Designing a minibinder against FtcR

The site on FtcR, a flagellar transcriptional regulator from Brucella abortus, poses a mixed chemical problem. Nonpolar and aromatic side chains lie among charged ones, so a binder has to cover greasy surface without burying charges unpaired.

The target sequence is: MIVVVDDRDMVTEGYSSWFGREGITTTGFTPTDFDEWVESVPEQDIMAIEAFLIGECADQHRLPARIRERCKAPVIAVNDRPSLEHTLELFQSGVDDVVRKPVHVREILARINAIRRRAGASATSGADGTQLGPIRVFSDGRDPQINGIDFPLPRRERRILEYLIANRGRRLNKVQIFSAIYGIFDSEVEENVVESHISKLRKKLRGQLGFDPIDSKRFLGYCINIE

The starting minibinder is: MSAYRRMALRFFDEDTLEILERVFYRFMRRRRRRHHHHHLSEEEEEEELVQFLRDLGAIPPPQ

Co-folded model of the target and the binder:
């Protein structure tokens, strides 16, 4: 999930629709609502956020410090024509990148992934993955691997697989999975979307492994286990 | 076909433009329901739509 902060509701909803074309869920805030949310959001939910996109707003330079108090996700500022002084101020405030408009959301995603990859590489060399039998997942946004071979997944399916593996042997209902992947603000109808993503994930795992490692019990949820 | 659409389609596909236009017109409907005094001409509406696309960074600013 990407969080978008801008003074204008039409702009945050526009990004939500635009990123949605790329399979990316967003949650939009005004700066005032964001301040309230970032203080109160559960640790589990904020750790599921992949990046923060901050648009032009009155206290744009103050937002990175508030985000950094809660997590290390990439923070990208998107500005029309920032002066050199404003750009330096933004980097001093803690943004990872300043992107000048016009910019396609695919470029924003590529910059997010580059920042996350650099952070993962800096953390450790080759020790960052989580293994479950033949399956290896990463926390930095890379595609999973099966038997050391890249196993590309759409972002939602990848995040579900990561979450199941992090909780291996434990049965997770769709509400828990939804909350881990989408956050609390997308709760109205989206639980059924989890089932669709998991169905697609199970088919792909069966195709690559020769078996389905995800056990499903109606009304009780999902568990990944390899034995 | 309007001039803004020809310009916008140089930068992204028609499906993306239609989705963004749908967002814009949804907000215009909400505005009319709350403030029945906000009646815009077709030209004024197009200018606001173009400004929305610029605010997103979907199209370049005017020269």
């Amino acid at each position: 999930m990407i969080v978008v902060v801008d003074d204008r509701d039409m702009v945050t909803e526009g990004y939500s629709s635009w990123f949605g074309r790329e399979g990316i869920t967003t949650t939009g805030f005004t700066p005032t609502d964001f301040d309230e949310w970032v203080e109160s959001v559960p640790e589990q939910d904020i750790m599921a956020i992949e990046a923060f996109l901050i648009g032009e707003c009155a206290d744009q330079h103050r937002l990175p410090a508030r985000i950094r108090e809660r997590c290390k996700a990439p923070v990208i500022a998107v500005n029309d024509r920032p002066s050199l002084e404003h750009t330096l101020e933004l980097f001093q405030s803690g943004v990872d990148d300043v992107v000048r408009k016009p910019v396609h959301v695919r470029e924003i995603l590529a910059r997010i992934n580059a920042i996350r990859r650099r952070a993962g590489a800096s953390a450790t060399s080759g020790a960052d993955g989580t293994q479950l039998g033949p399956i290896r997942v990463f926390s930095d946004g890379r595609d999973p691997q099966i038997n050391g071979i890249d196993f590309p997944l759409p972002r939602r399916e990848r995040r579900i697989l990561e979450y199941l593996i992090a909780n291996r042997g434990r049965r997770l209902n769709k509400v828990q999975i939804f909350s881990a992947i989408y956050g609390i603000f997308d709760s109205e109808v989206e639980e059924n979307v989890v089932e669709s993503h998991i169905s697609k994930l199970r088919k792909k795992l069966r195709g690559q492994l020769g078996f389905d490692p995800i056990d499903s019990k109606r009304f009780l949820g999902y568990c990944i286990n390899i034995e | 076909m309007s001039a803004y659409r020809r310009m916008a389609l140089r930068f992204f596909d028609e499906d993306t433009l239609e989705i963004l236009e749908r967002v814009f017109y949804r907000f215009m409907r909400r505005r009319r329901r709350r403030h029945h005094h906000h009646h815009l001409s077709e030209e004024e509406e197009e200018e606001e739509l173009v400004q929305f696309l610029r605010d997103l960074g979907a199209i370049p600013p005017p020269q």

All structures here are modeled, and every effect on binding is a prediction, not a measurement. Each candidate is made from the parent, the best design so far, and its mutations carry forward only if it becomes the new parent.

For Pro60Glu, the predicted change in binding is essentially none. Either side chain at this binder loop position rests against target Pro102, suggesting that the contact does not require a proline ring.

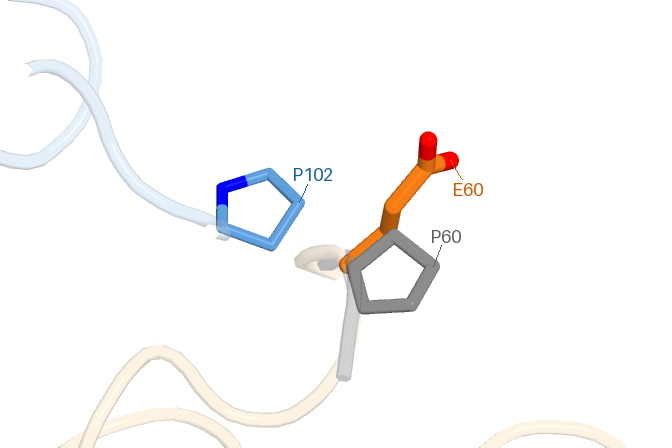
Pro60Glu beside target Pro102, with the old side chain gray, the new one orange and target residues blue. Here and below, any dashes link polar atoms that lie close in one sampled model; the text counts only contacts that most of the models share.

If Phe27Val + Arg30Asn is tested, it should come out behind the parent. In the binder's second helix, Phe27 spans target Asp9, Met10 and Glu13, while Arg30 forms a salt bridge, a pairing of opposite charges, with that glutamate. Valine reaches only target Met10, and asparagine finds no lasting partner. Either loss could be responsible.

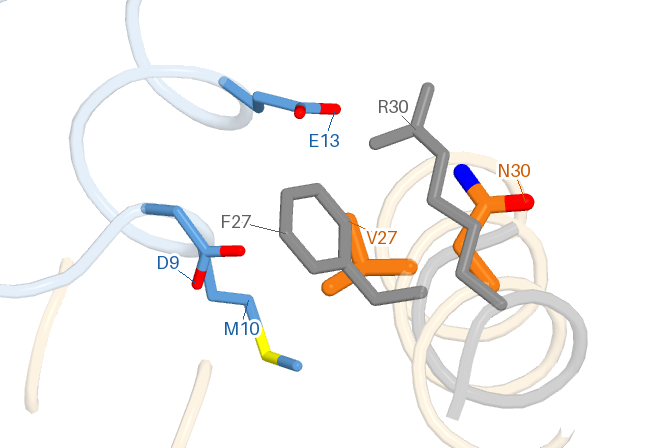
Phe27Val + Arg30Asn with target Asp9, Met10 and Glu13.

Judged against the parent, Phe24Met confers diminished predicted binding. The phenylalanine, also in the second helix, lies against target Met10, which methionine only grazes. A rigid ring may fill this space better than a flexible chain.

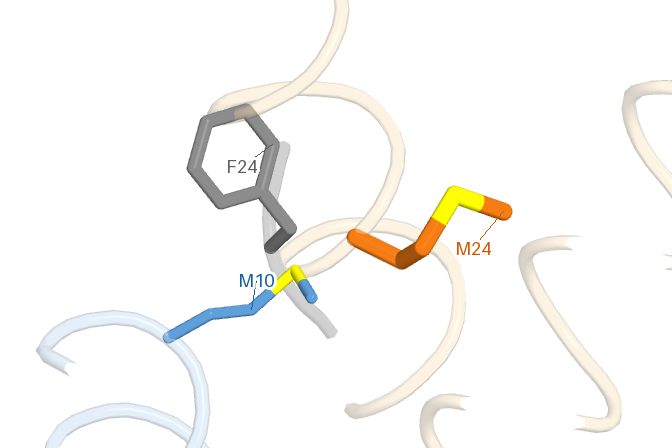
Phe24Met with target Met10.

Following Gly57Tyr, the target is expected to be bound less well than by the parent. Tyrosine reaches target Trp18, Pro102 and Val103, but the loop glycine's backbone-to-backbone hydrogen bond with Val103 disappears, as does binder Ala58's contact with target Trp18. Glycine probably permits a close backbone fit that extra bulk cannot replace.

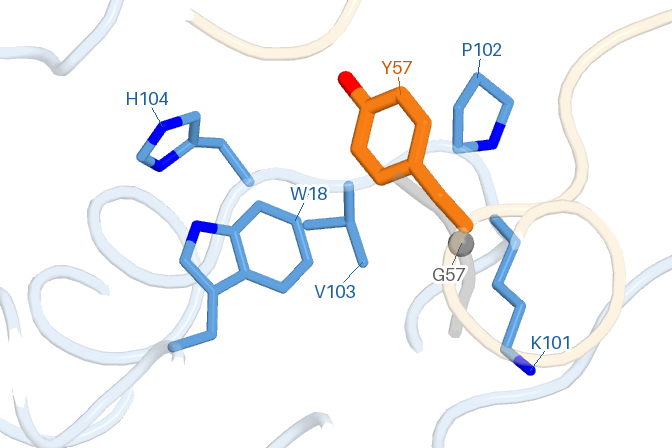
Gly57Tyr with target Trp18 and Lys101 through His104.

Predicted binding shows no real change for Asp15Glu. The longer side chain, in the second helix, turns a glancing contact with target Arg21 into a salt bridge. Such pairs often gain little, because both charges must give up some contact with water.

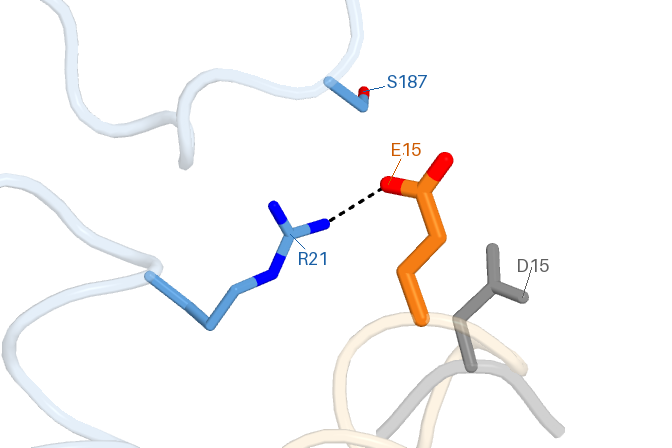
Asp15Glu with target Arg21 and Ser187.

If tested, Thr16Phe should fall behind the parent. Threonine in the second helix sits against target Trp18, whereas the mutant cannot be placed reliably on the target. The ring may be too large, but there are no trustworthy contacts to confirm this.

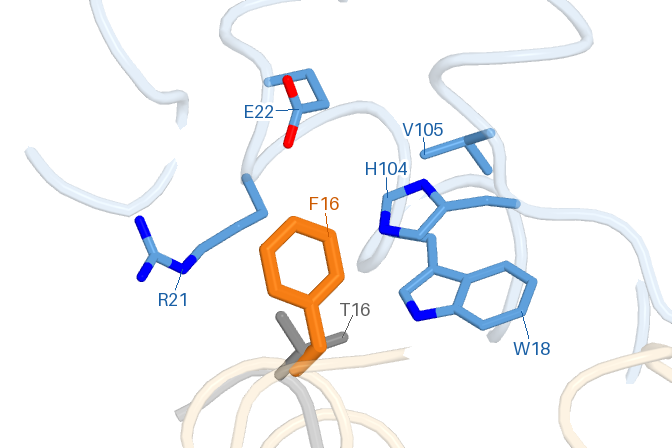
Thr16Phe with target Trp18, Arg21, Glu22, His104 and Val105.

Compared with the parent, Ile19Ala confers improved predicted binding, and this candidate becomes the new parent. Isoleucine in the second helix leans on target Ser17 and Arg21. Alanine keeps the arginine contact and has a backbone hydrogen bond with the serine. A smaller side chain may let the helix settle closer, although binder Asp13 loses its salt bridge to target Arg21 and binder Phe24 its packing against target Met10.

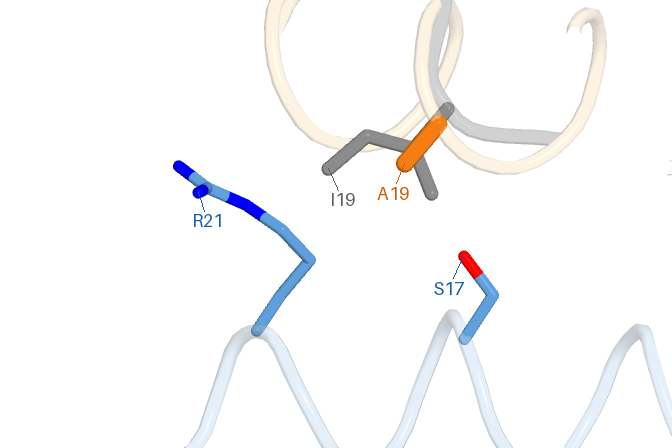
Ile19Ala with target Ser17 and Arg21.

Following Ala58Met, the target is predicted to be bound more weakly than by the parent. Both loop residues touch target Trp18, but with methionine, binder Phe12 leaves that ring, and binder Asp15 and Arg26 lose salt bridges to target Arg21 and Glu13, respectively. The added bulk seems to disturb the wider fit.

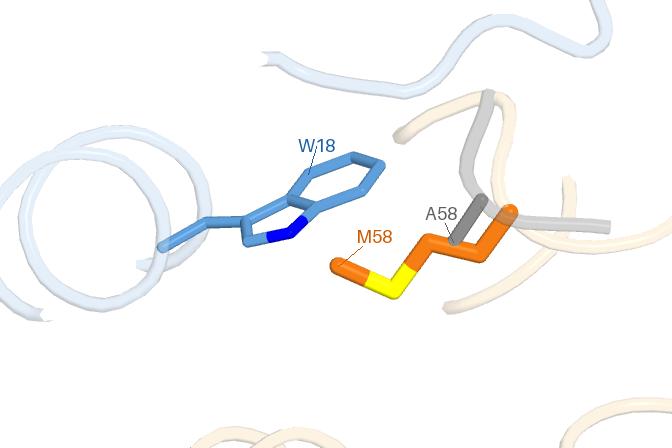
Ala58Met with target Trp18.

The computed change for Arg22Pro is a slight increase in binding, making this candidate the parent. Neither residue holds a contact with the target from this second-helix position. The binder shifts, however: its Phe12 moves from target Trp18 to Pro102 and Val103, and its Thr16 gains a hydrogen bond to target Trp18. Proline can bend a helix, so the effect may be indirect.

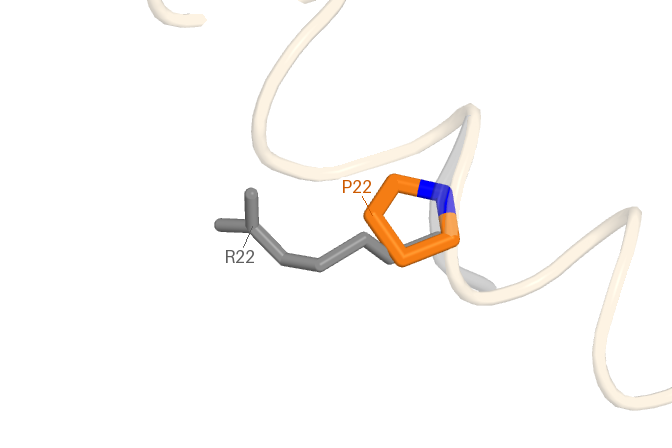
Arg22Pro, with the old binder laid onto the new pose and no target residue near enough to draw.

If Asp13Ser is tested, it should come out about level with the parent. The loop aspartate pairs with target Arg106, while serine merely brushes target Arg155. The binder moves, its Phe12 leaving target Pro102 through His104 and its Asp15 pairing with target Arg155. These gains and losses may cancel.

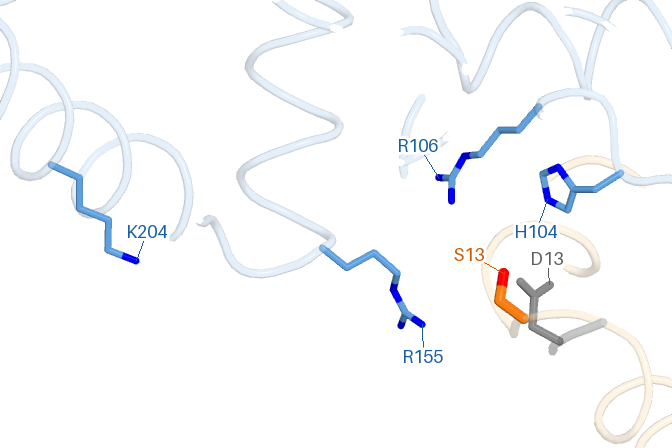
Asp13Ser with target His104, Arg106, Arg155 and Lys204.

Judged against the parent, Leu56Val confers slightly improved predicted binding and is carried forward. In the third helix, valine gives up leucine's contact with target Val11 but retains Gly14, Tyr15 and Trp18, including the backbone hydrogen bond with Tyr15. Binder Phe52 regains a contact with target Gly14, perhaps because the shorter side chain allows a closer approach.

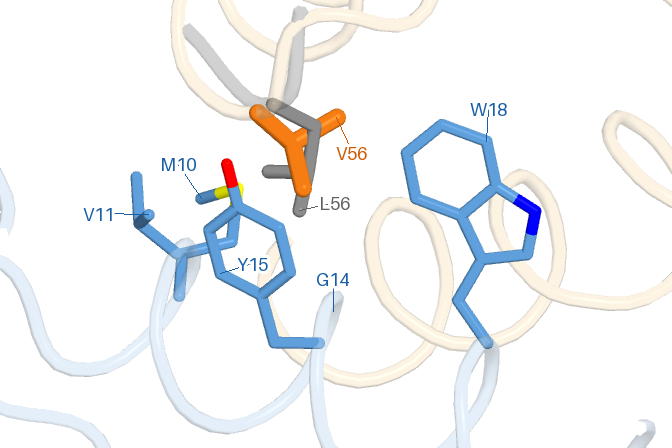
Leu56Val with target Met10, Val11, Gly14, Tyr15 and Trp18.

Following Phe12Ile, the target is expected to be bound far less well than by the parent. From the first helix, phenylalanine covers target Pro102, Val103 and His104. With isoleucine, no dependable bound arrangement emerges, which suggests that the broad ring anchors the binder on this loop.

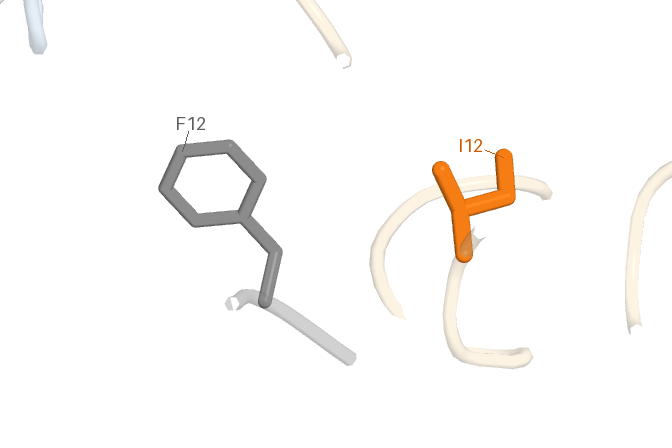
Phe12Ile, with the old binder laid onto the new pose and no target residue within drawing range.

For Glu18Tyr + Pro60Leu, the predicted change is a decrease in binding. Glutamate in the second helix holds target Arg21 through a salt bridge and a backbone hydrogen bond, while neutral tyrosine hardly meets it. The loop leucine still rests on target Pro102. The lost charge pair is the likelier cause, though neither mutation is tried alone.

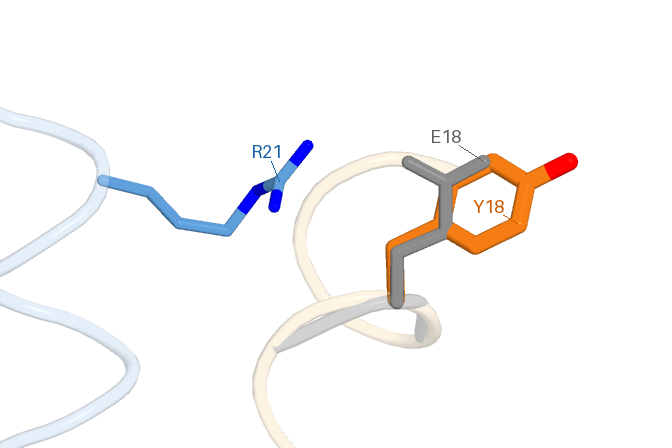
Glu18Tyr with target Arg21, the old binder laid onto the new pose.

If Val56Ile + Ile59Leu is tested, it should come out slightly ahead of the parent, so both mutations are kept. Binder Ile56 retains valine's contacts with target Gly14, Tyr15 and Trp18, and binder loop position 59 only skims target Pro102 before and after. Binder Phe52 loses target Gly14. These contacts do not explain the gain, and neither mutation can take sole credit.

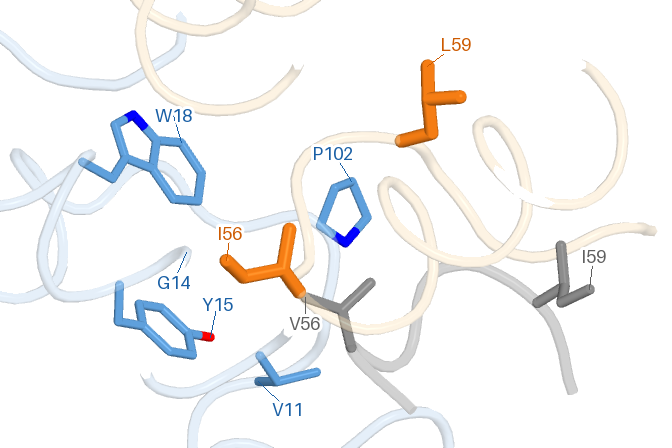
Val56Ile + Ile59Leu with target Val11, Gly14, Tyr15, Trp18 and Pro102.

The best design overall carries Ile19Ala + Arg22Pro + Leu56Ile + Ile59Leu. Its interface is modeled with confidence, and it is predicted to bind far better than the start.

Its sequence is: MSAYRRMALRFFDEDTLEALEPVFYRFMRRRRRRHHHHHLSEEEEEEELVQFLRDIGALPPPQ

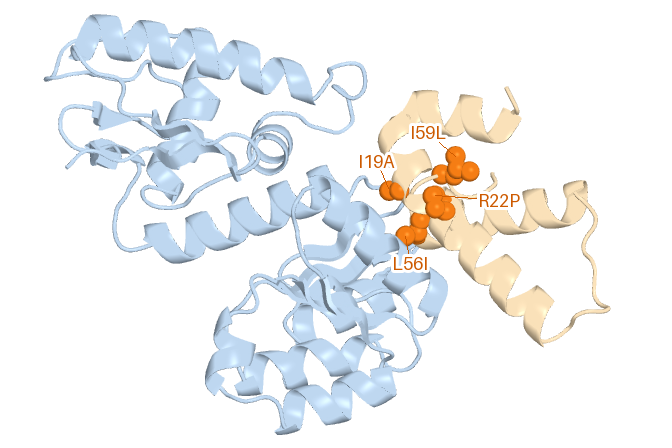
The final complex, with the target pale blue, the binder pale orange and side chains that differ from the start as orange spheres.

The predictions favor aromatic rings at binder position 12, against target Pro102 through His104, and at 24 and probably 27, around target Met10. They favor compact binder residues near target Trp18: threonine at 16, alanine at 19 and 58, and valine or isoleucine at 56. Binder Gly57 supplies a backbone bond to target Val103, and binder Pro22 helps slightly. In the favored design, binder Asp15 and Glu18 pair with target Arg21, and binder Arg26 and Arg30 with target Glu13. The predictions argue against adding bulk at binder positions 16, 57 or 58, giving up those rings or, less certainly, removing the charges at 18 and 30.